An arginine on a strand of Centromere protein M from Mytilus sits amid the site considered here, with loops and helices around it. The binder is a nanobody of 125 residues.

The target sequence is: MTATVLKPHNKLPQFNTVTVLLVGAEGTGKHELAKGIISIDEPFSVQIRTATCLPLSTEDEESRPRIDFICFIVDLTNRESMRVVEESVKHIDLRYFLGRSCFVALKVKCPEKRGVGLELVSQFCDHYGAPILYGALETDQEKITLAKQVLNMAKVSAGLVNNISPLLIDSTRRPYDTQLL

The starting design is: EVQLLESGGGEVQPGGSLRLSCAASGFTFSEYAMSWYRQAPGKQREWVSTIFTDGDTFYAESVKGRFTISRDNAKNTLYLQMSSLRAEDTAVYYCAKDQQPGGQEEYISGDPGYWGQGTLVTVKP

Backbone model:
Amino acid sequence: MTATVLKPHNKLPQFNTVTVLLVGAEGTGKHELAKGIISIDEPFSVQIRTATCLPLSTEDEESRPRIDFICFIVDLTNRESMRVVEESVKHIDLRYFLGRSCFVALKVKCPEKRGVGLELVSQFCDHYGAPILYGALETDQEKITLAKQVLNMAKVSAGLVNNISPLLIDSTRRPYDTQLL
Amino acid sequence: EVQLLESGGGEVQPGGSLRLSCAASGFTFSEYAMSWYRQAPGKQREWVSTIFTDGDTFYAESVKGRFTISRDNAKNTLYLQMSSLRAEDTAVYYCAKDQQPGGQEEYISGDPGYWGQGTLVTVKP
Repeated sequence: MTATVLKPHNKLPQFNTVTVLLVGAEGTGKHELAKGIISIDEPFSVQIRTATCLPLSTEDEESRPRIDFICFIVDLTNRESMRVVEESVKHIDLRYFLGRSCFVALKVKCPEKRGVGLELVSQFCDHYGAPILYGALETDQEKITLAKQVLNMAKVSAGLVNNISPLLIDSTRRPYDTQLL
Repeated sequence: EVQLLESGGGEVQPGGSLRLSCAASGFTFSEYAMSWYRQAPGKQREWVSTIFTDGDTFYAESVKGRFTISRDNAKNTLYLQMSSLRAEDTAVYYCAKDQQPGGQEEYISGDPGYWGQGTLVTVKP
């Protein structure tokens, strides 16, 4: 099977559109996060794809739109979800780690079921230099909060922000959720 | 081959309701995500709603709370229940089949692979 390395600038951008790819093993909450993102009212179009792992099939390469932002999802109670992410990051262009990707760690508040150590996840994300968000998808508020953080980073990577006020940084720069650990 | 036949369109007053149906054949219906799209005169076709093989549903914000997508795998039929219709809902509505069966990569609001002929919904101003 021929594998595809995703690249951030290999195709022309879509007019007024951001395309987000959510990567995570089955059952990690990709659909719930997608629902949160779609529910946010923005003056641009949001297209969302999910993948259970990378690499993606080359069979659809020509029809696949440019992926502007990649979100890797880890369920802290599921070791397989971490292994999927560890393998998947090898199949994207390293330029995605320059502001065009993030990691999302879920089930932070279930330490009794934790199969993935918080320090291990933090060190992994630091190695790639990409932000990590810690959150939950259990309530509508939690879902929307996390989705807004992802979408704010994604729209910047797609070039859909004007000269944003100095406060652009408050939603997209360092992941404050490392401070919640 | 893949066939998608929409029905149920018509004229309705603002605030009214319609139920669209899409009879599907030529593929294993239960293995694919199904969607509704619409195209108003002079505009680009836009995504309305998607239902996945596990029954999970997604809606464009403009129709959320007013439209309900559903499927009946035994009858190979996709439905869209529309209520509280507005003039801006006037469009040709298309049933769409996802390009690939459910699996590694899913297109929640992306481009589908196959389209029906459409059914016209007109909401009188």

Every structure is a prediction, and every outcome comes from comparing modelled interfaces, with nothing measured. Numbering runs sequentially along each chain and follows no antibody scheme.

That arginine is target R49. At the start, the binder's CDR3 lies alongside it, making backbone hydrogen bonds with target I48, T50 and T52. CDR2 and framework W47 meet the target helix bearing H31, K35 and I38. Each round makes one substitution in the best design so far and is judged against it.

What does F58Y do in CDR2?

It is predicted to be very harmful. Binder F58 rests against H31, A34, K35 and I38 on the target helix, whereas the tyrosine variant cannot be placed with confidence. Tyrosine adds only a hydroxyl, so this patch may lack room or a partner for a polar tip. F58 stays.

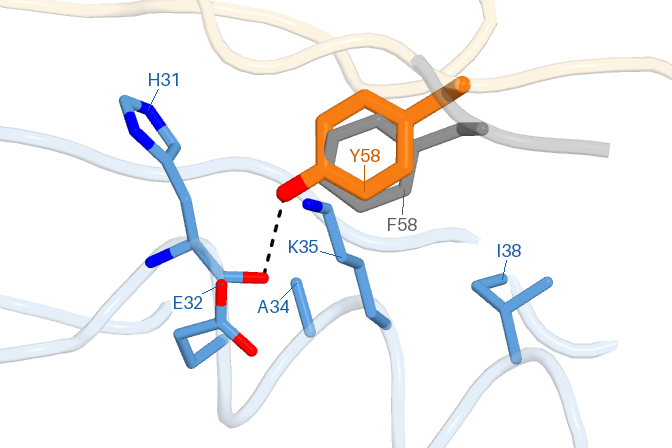
F58Y is shown with target H31, A34, K35 and I38, the old side chain in gray, the new one in orange and target residues in blue. Each close-up shows one of several predicted models, with close polar atoms joined by dashes; the text counts only contacts that most of the models share.

How does Q104L fare in CDR3?

It ranks lower and is dropped. Binder Q104 pairs its backbone with target T52, hydrogen bonds to the backbone of C53 and P55, and leans on C53 and L56. Leucine's side chain cannot form hydrogen bonds and may sit poorly beside this polar backbone, though its pose is too uncertain to tell.

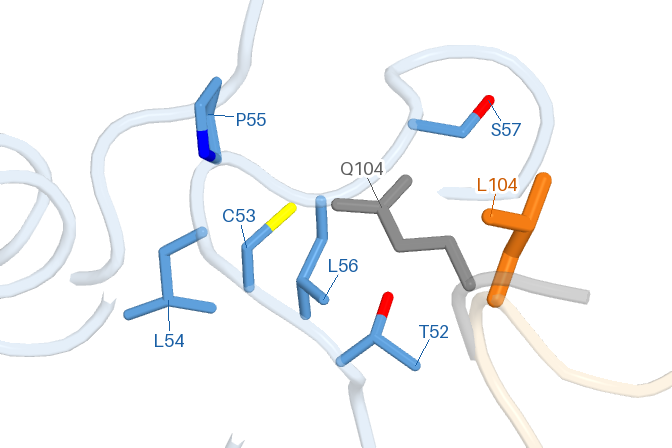
Q104L is shown beside the target stretch from T52 to S57.

What about E105M, one position along?

It is predicted to be strongly deleterious, so E105 remains. This binder glutamate forms salt bridges with target R49 and R64 and touches L56, although it also lies near the like charge of target D60. Methionine yields no dependable pose, which suggests that a neutral side chain cannot make up for the lost pairing with the arginines.

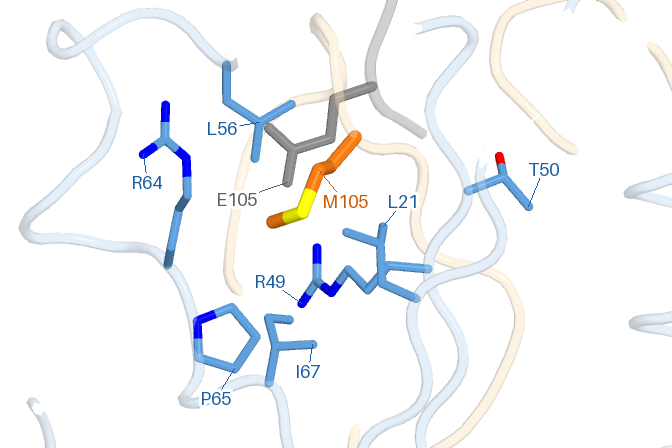
E105M appears among target residues including R49, L56 and R64.

What happens with Y107N, also in CDR3?

The variant ranks far higher and becomes the best design so far. Both tyrosine and asparagine lie against target R49, so that contact does not explain the gain. Elsewhere, binder D56 is no longer close to the negative charge of target E32, and binder F58 loses touch with target A34. A smaller side chain may let the nanobody settle with less repulsion.

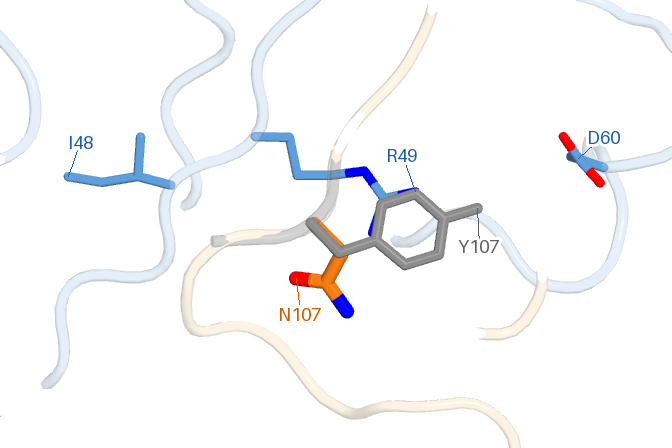
Y107N is drawn with target I48, R49 and D60.

With N107 in place, what is the effect of E105K?

The design is predicted to bind much more weakly, and E105 is retained. The salt bridges to target R49 and R64 disappear, and lysine only grazes target T50. Neighbouring binder Q104 also loses its hydrogen bonds to target C53 and P55. Together with the methionine result, this points to a need for negative charge beside the arginines.

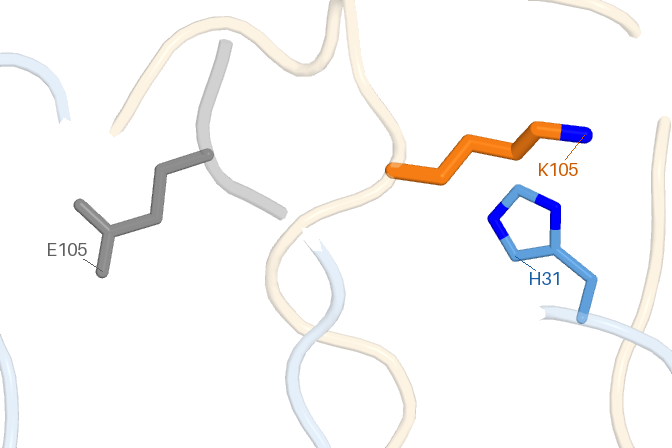
E105K is shown with target H31, with the old binder laid onto the new pose.

How does Q104S compare?

It is predicted to be neutral and is not carried forward. Serine keeps the backbone pairing with target T52 and nestles against that residue, while giving up the hydrogen bonds to target C53 and P55. Those bonds therefore seem dispensable. Leucine's earlier cost may reflect its branched, nonpolar shape, although that round used a different background.

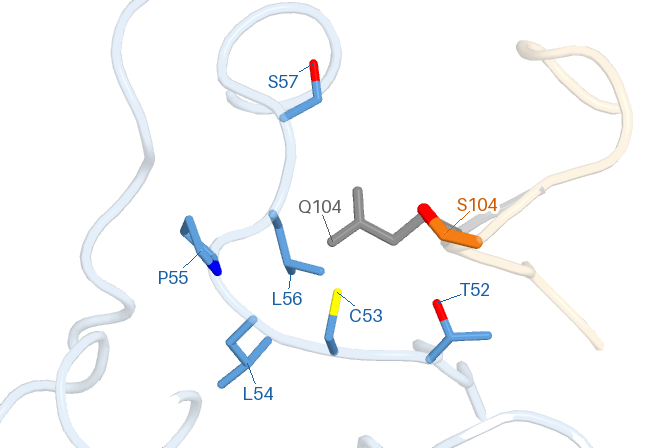
Q104S is drawn alongside target T52, C53, P55 and L56.

What follows from N107F?

It is far inferior by the score, so N107 stays. Phenylalanine still touches target R49, but binder D56 is again near target E32, and added contacts from binder F58 to target A34 and I38 do not compensate. Both aromatic residues rank well below asparagine, suggesting that a bulky ring here affects how the whole binder sits.

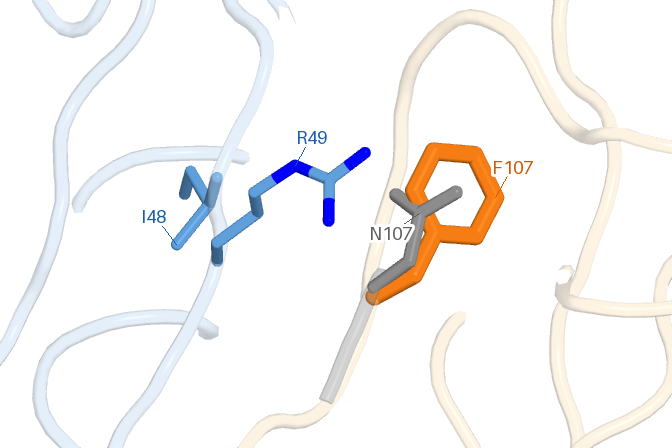
N107F appears next to target I48 and R49.

Where does S109K, further along CDR3, leave the design?

It is predicted to be beneficial and joins N107 in the best design so far. Serine hydrogen bonds to the backbone of target V46 and I48. Lysine keeps the V46 bond, lies against that valine and pairs backbone to backbone with I48. Binder F58 also gains contact with target I38, while binder N107 loses target R49. No salt bridge appears, so the benefit may come from a better fit along the strand.

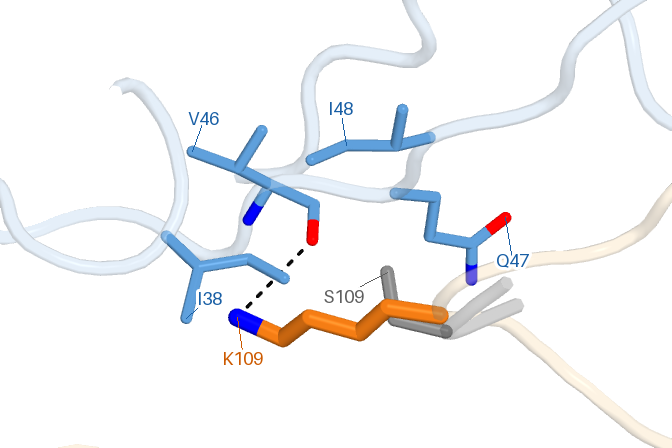
S109K is shown with target I38, V46, Q47 and I48.

Back in CDR2, what does F58E bring?

It ranks far lower and is discarded. The ring had covered target H31, K35 and I38, and with glutamate no reliable arrangement emerges. An acid could in principle pair with target K35, but this result and the tyrosine one both suggest that the patch prefers a wholly nonpolar ring.

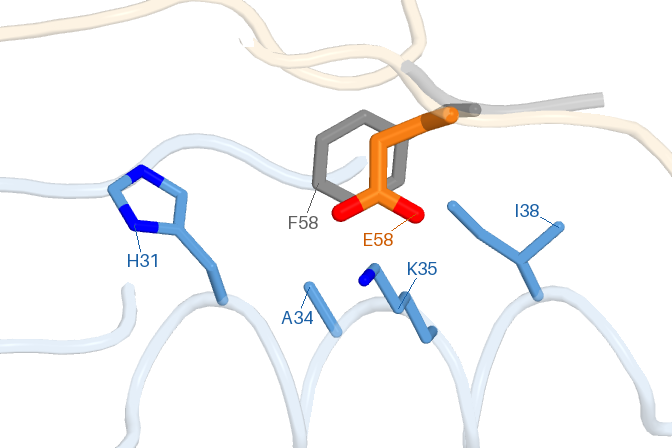
F58E is drawn with H31, A34, K35 and I38 of the target helix.

How does the design respond to Q99R in CDR3?

The substitution is predicted to be harmless, but without a gain Q99 stays. Either side chain touches target S63, and the added charge finds no salt bridge. Binder F58 picks up target A34 while binder E105 loses some packing against target R64, changes that may offset each other.

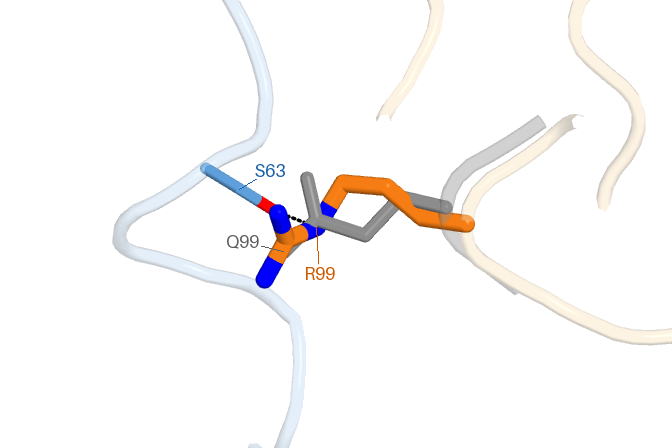
Q99R appears beside target S63.

And D111P, near the end of that loop?

It ranks about the same, and D111 is kept. A hydrogen bond to target Q14 gives way to proline resting on target Q47, and binder F58 reaches target A34. The position seems to tolerate both the loss of charge and a stiffer backbone.

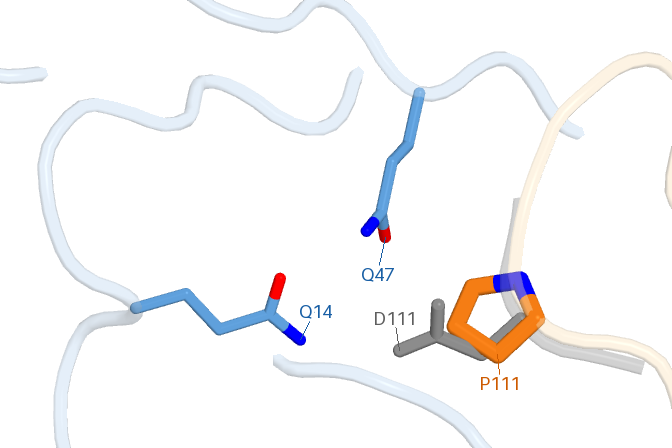
D111P is shown with target Q14 and Q47.

What comes of Q100H in CDR3?

It is predicted to be neutral, leaving Q100 in place. Histidine, like glutamine, hydrogen bonds to target D60 and lies against it, so one polar side chain apparently stands in for the other. As with Q99R, binder F58 gains target A34 and binder E105 packs less against target R64.

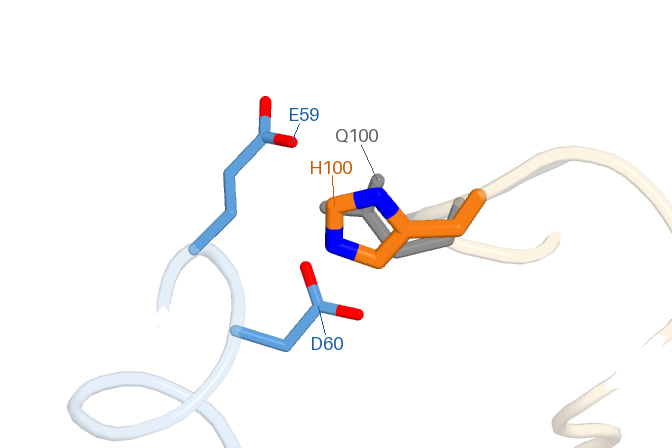
Q100H is drawn near target E59 and D60.

How does T57Q in CDR2 rank?

It is level by the score and is not adopted. Threonine and glutamine alike only brush target K35, so this position probably contributes little to the interface.

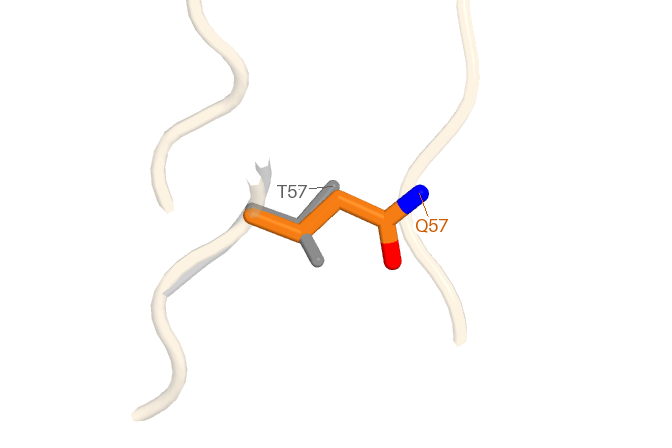
T57Q is shown alone, with no target residue close enough to be drawn.

What is the result of I108W in CDR3?

It is predicted to be highly deleterious, and I108 remains. The isoleucine pairs its backbone with target I48 and fits its side chain against target I48 and T50. The tryptophan variant has no trustworthy pose. A plausible reading is that its large ring cannot fit without disturbing the strand pairing.

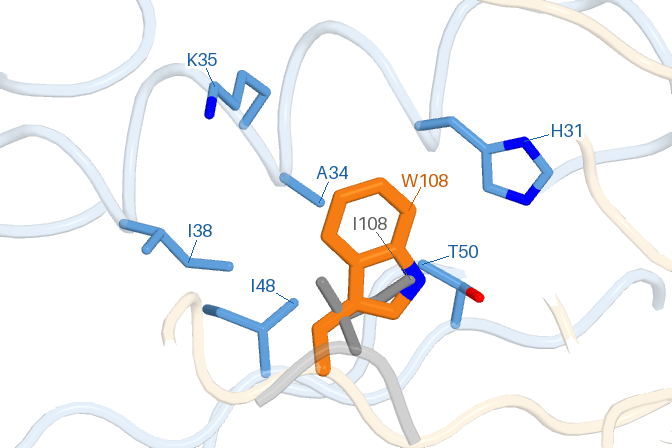
I108W appears with target H31, A34, K35, I38, I48 and T50.

What does F52L change in CDR2?

The design is predicted to bind more tightly, and L52 is kept. Leucine rests on target H31, as phenylalanine did, so the contact changes lie in CDR3. Binder Q100 gains hydrogen bonds to target R49 and S63, binder N107 touches R49 again, and binder E106 loses side-chain hydrogen bonds to target H31 and T50. The smaller residue may allow a shift that favors the contacts around the arginine.

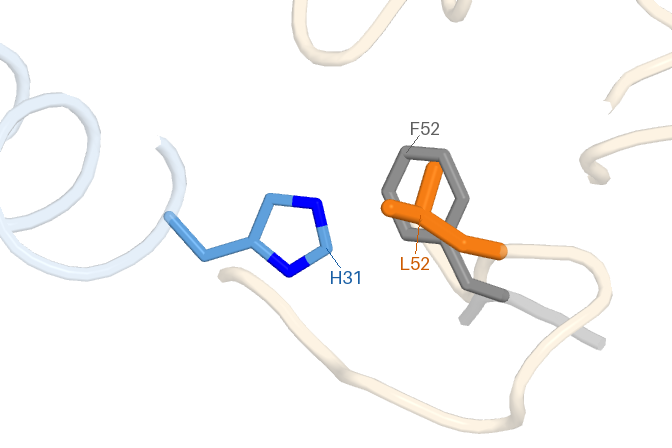
F52L is shown against target H31.

The best design overall carries F52L/Y107N/S109K, ranks far higher than the start and has a confidently predicted interface.

Its sequence is: EVQLLESGGGEVQPGGSLRLSCAASGFTFSEYAMSWYRQAPGKQREWVSTILTDGDTFYAESVKGRFTISRDNAKNTLYLQMSSLRAEDTAVYYCAKDQQPGGQEENIKGDPGYWGQGTLVTVKP

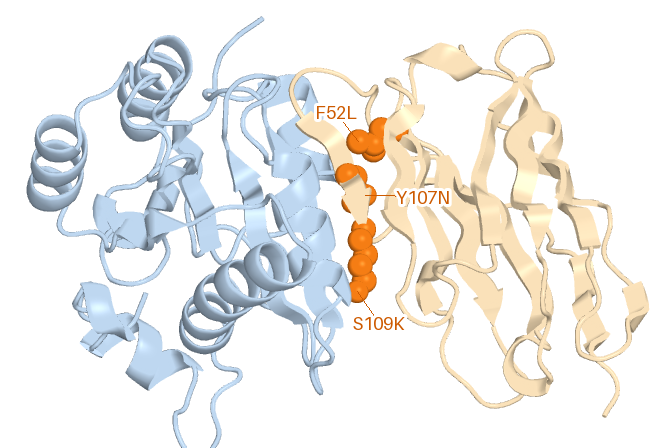
The whole final complex is shown with the target in pale blue, the binder in pale orange and the side chains that differ from the start as orange spheres.

What, then, does this target want from a binder?

The predictions favor a CDR3 whose backbone pairs with target I48, T50 and T52, with glutamate at binder position 105 facing target R49 and R64. Along the same binder loop, they favor a small polar asparagine at 107, a compact hydrophobic isoleucine at 108 and lysine over serine at 109. Against the target helix, they favor phenylalanine at binder position 58 and leucine over phenylalanine at 52.

Binder positions 57, 99, 100 and 111 each tolerate the one alternative tried, and 104 accepts glutamine or serine. The predictions argue against tyrosine or glutamate at 58, leucine at 104, losing or reversing the charge at 105, aromatic rings at 107 and tryptophan at 108.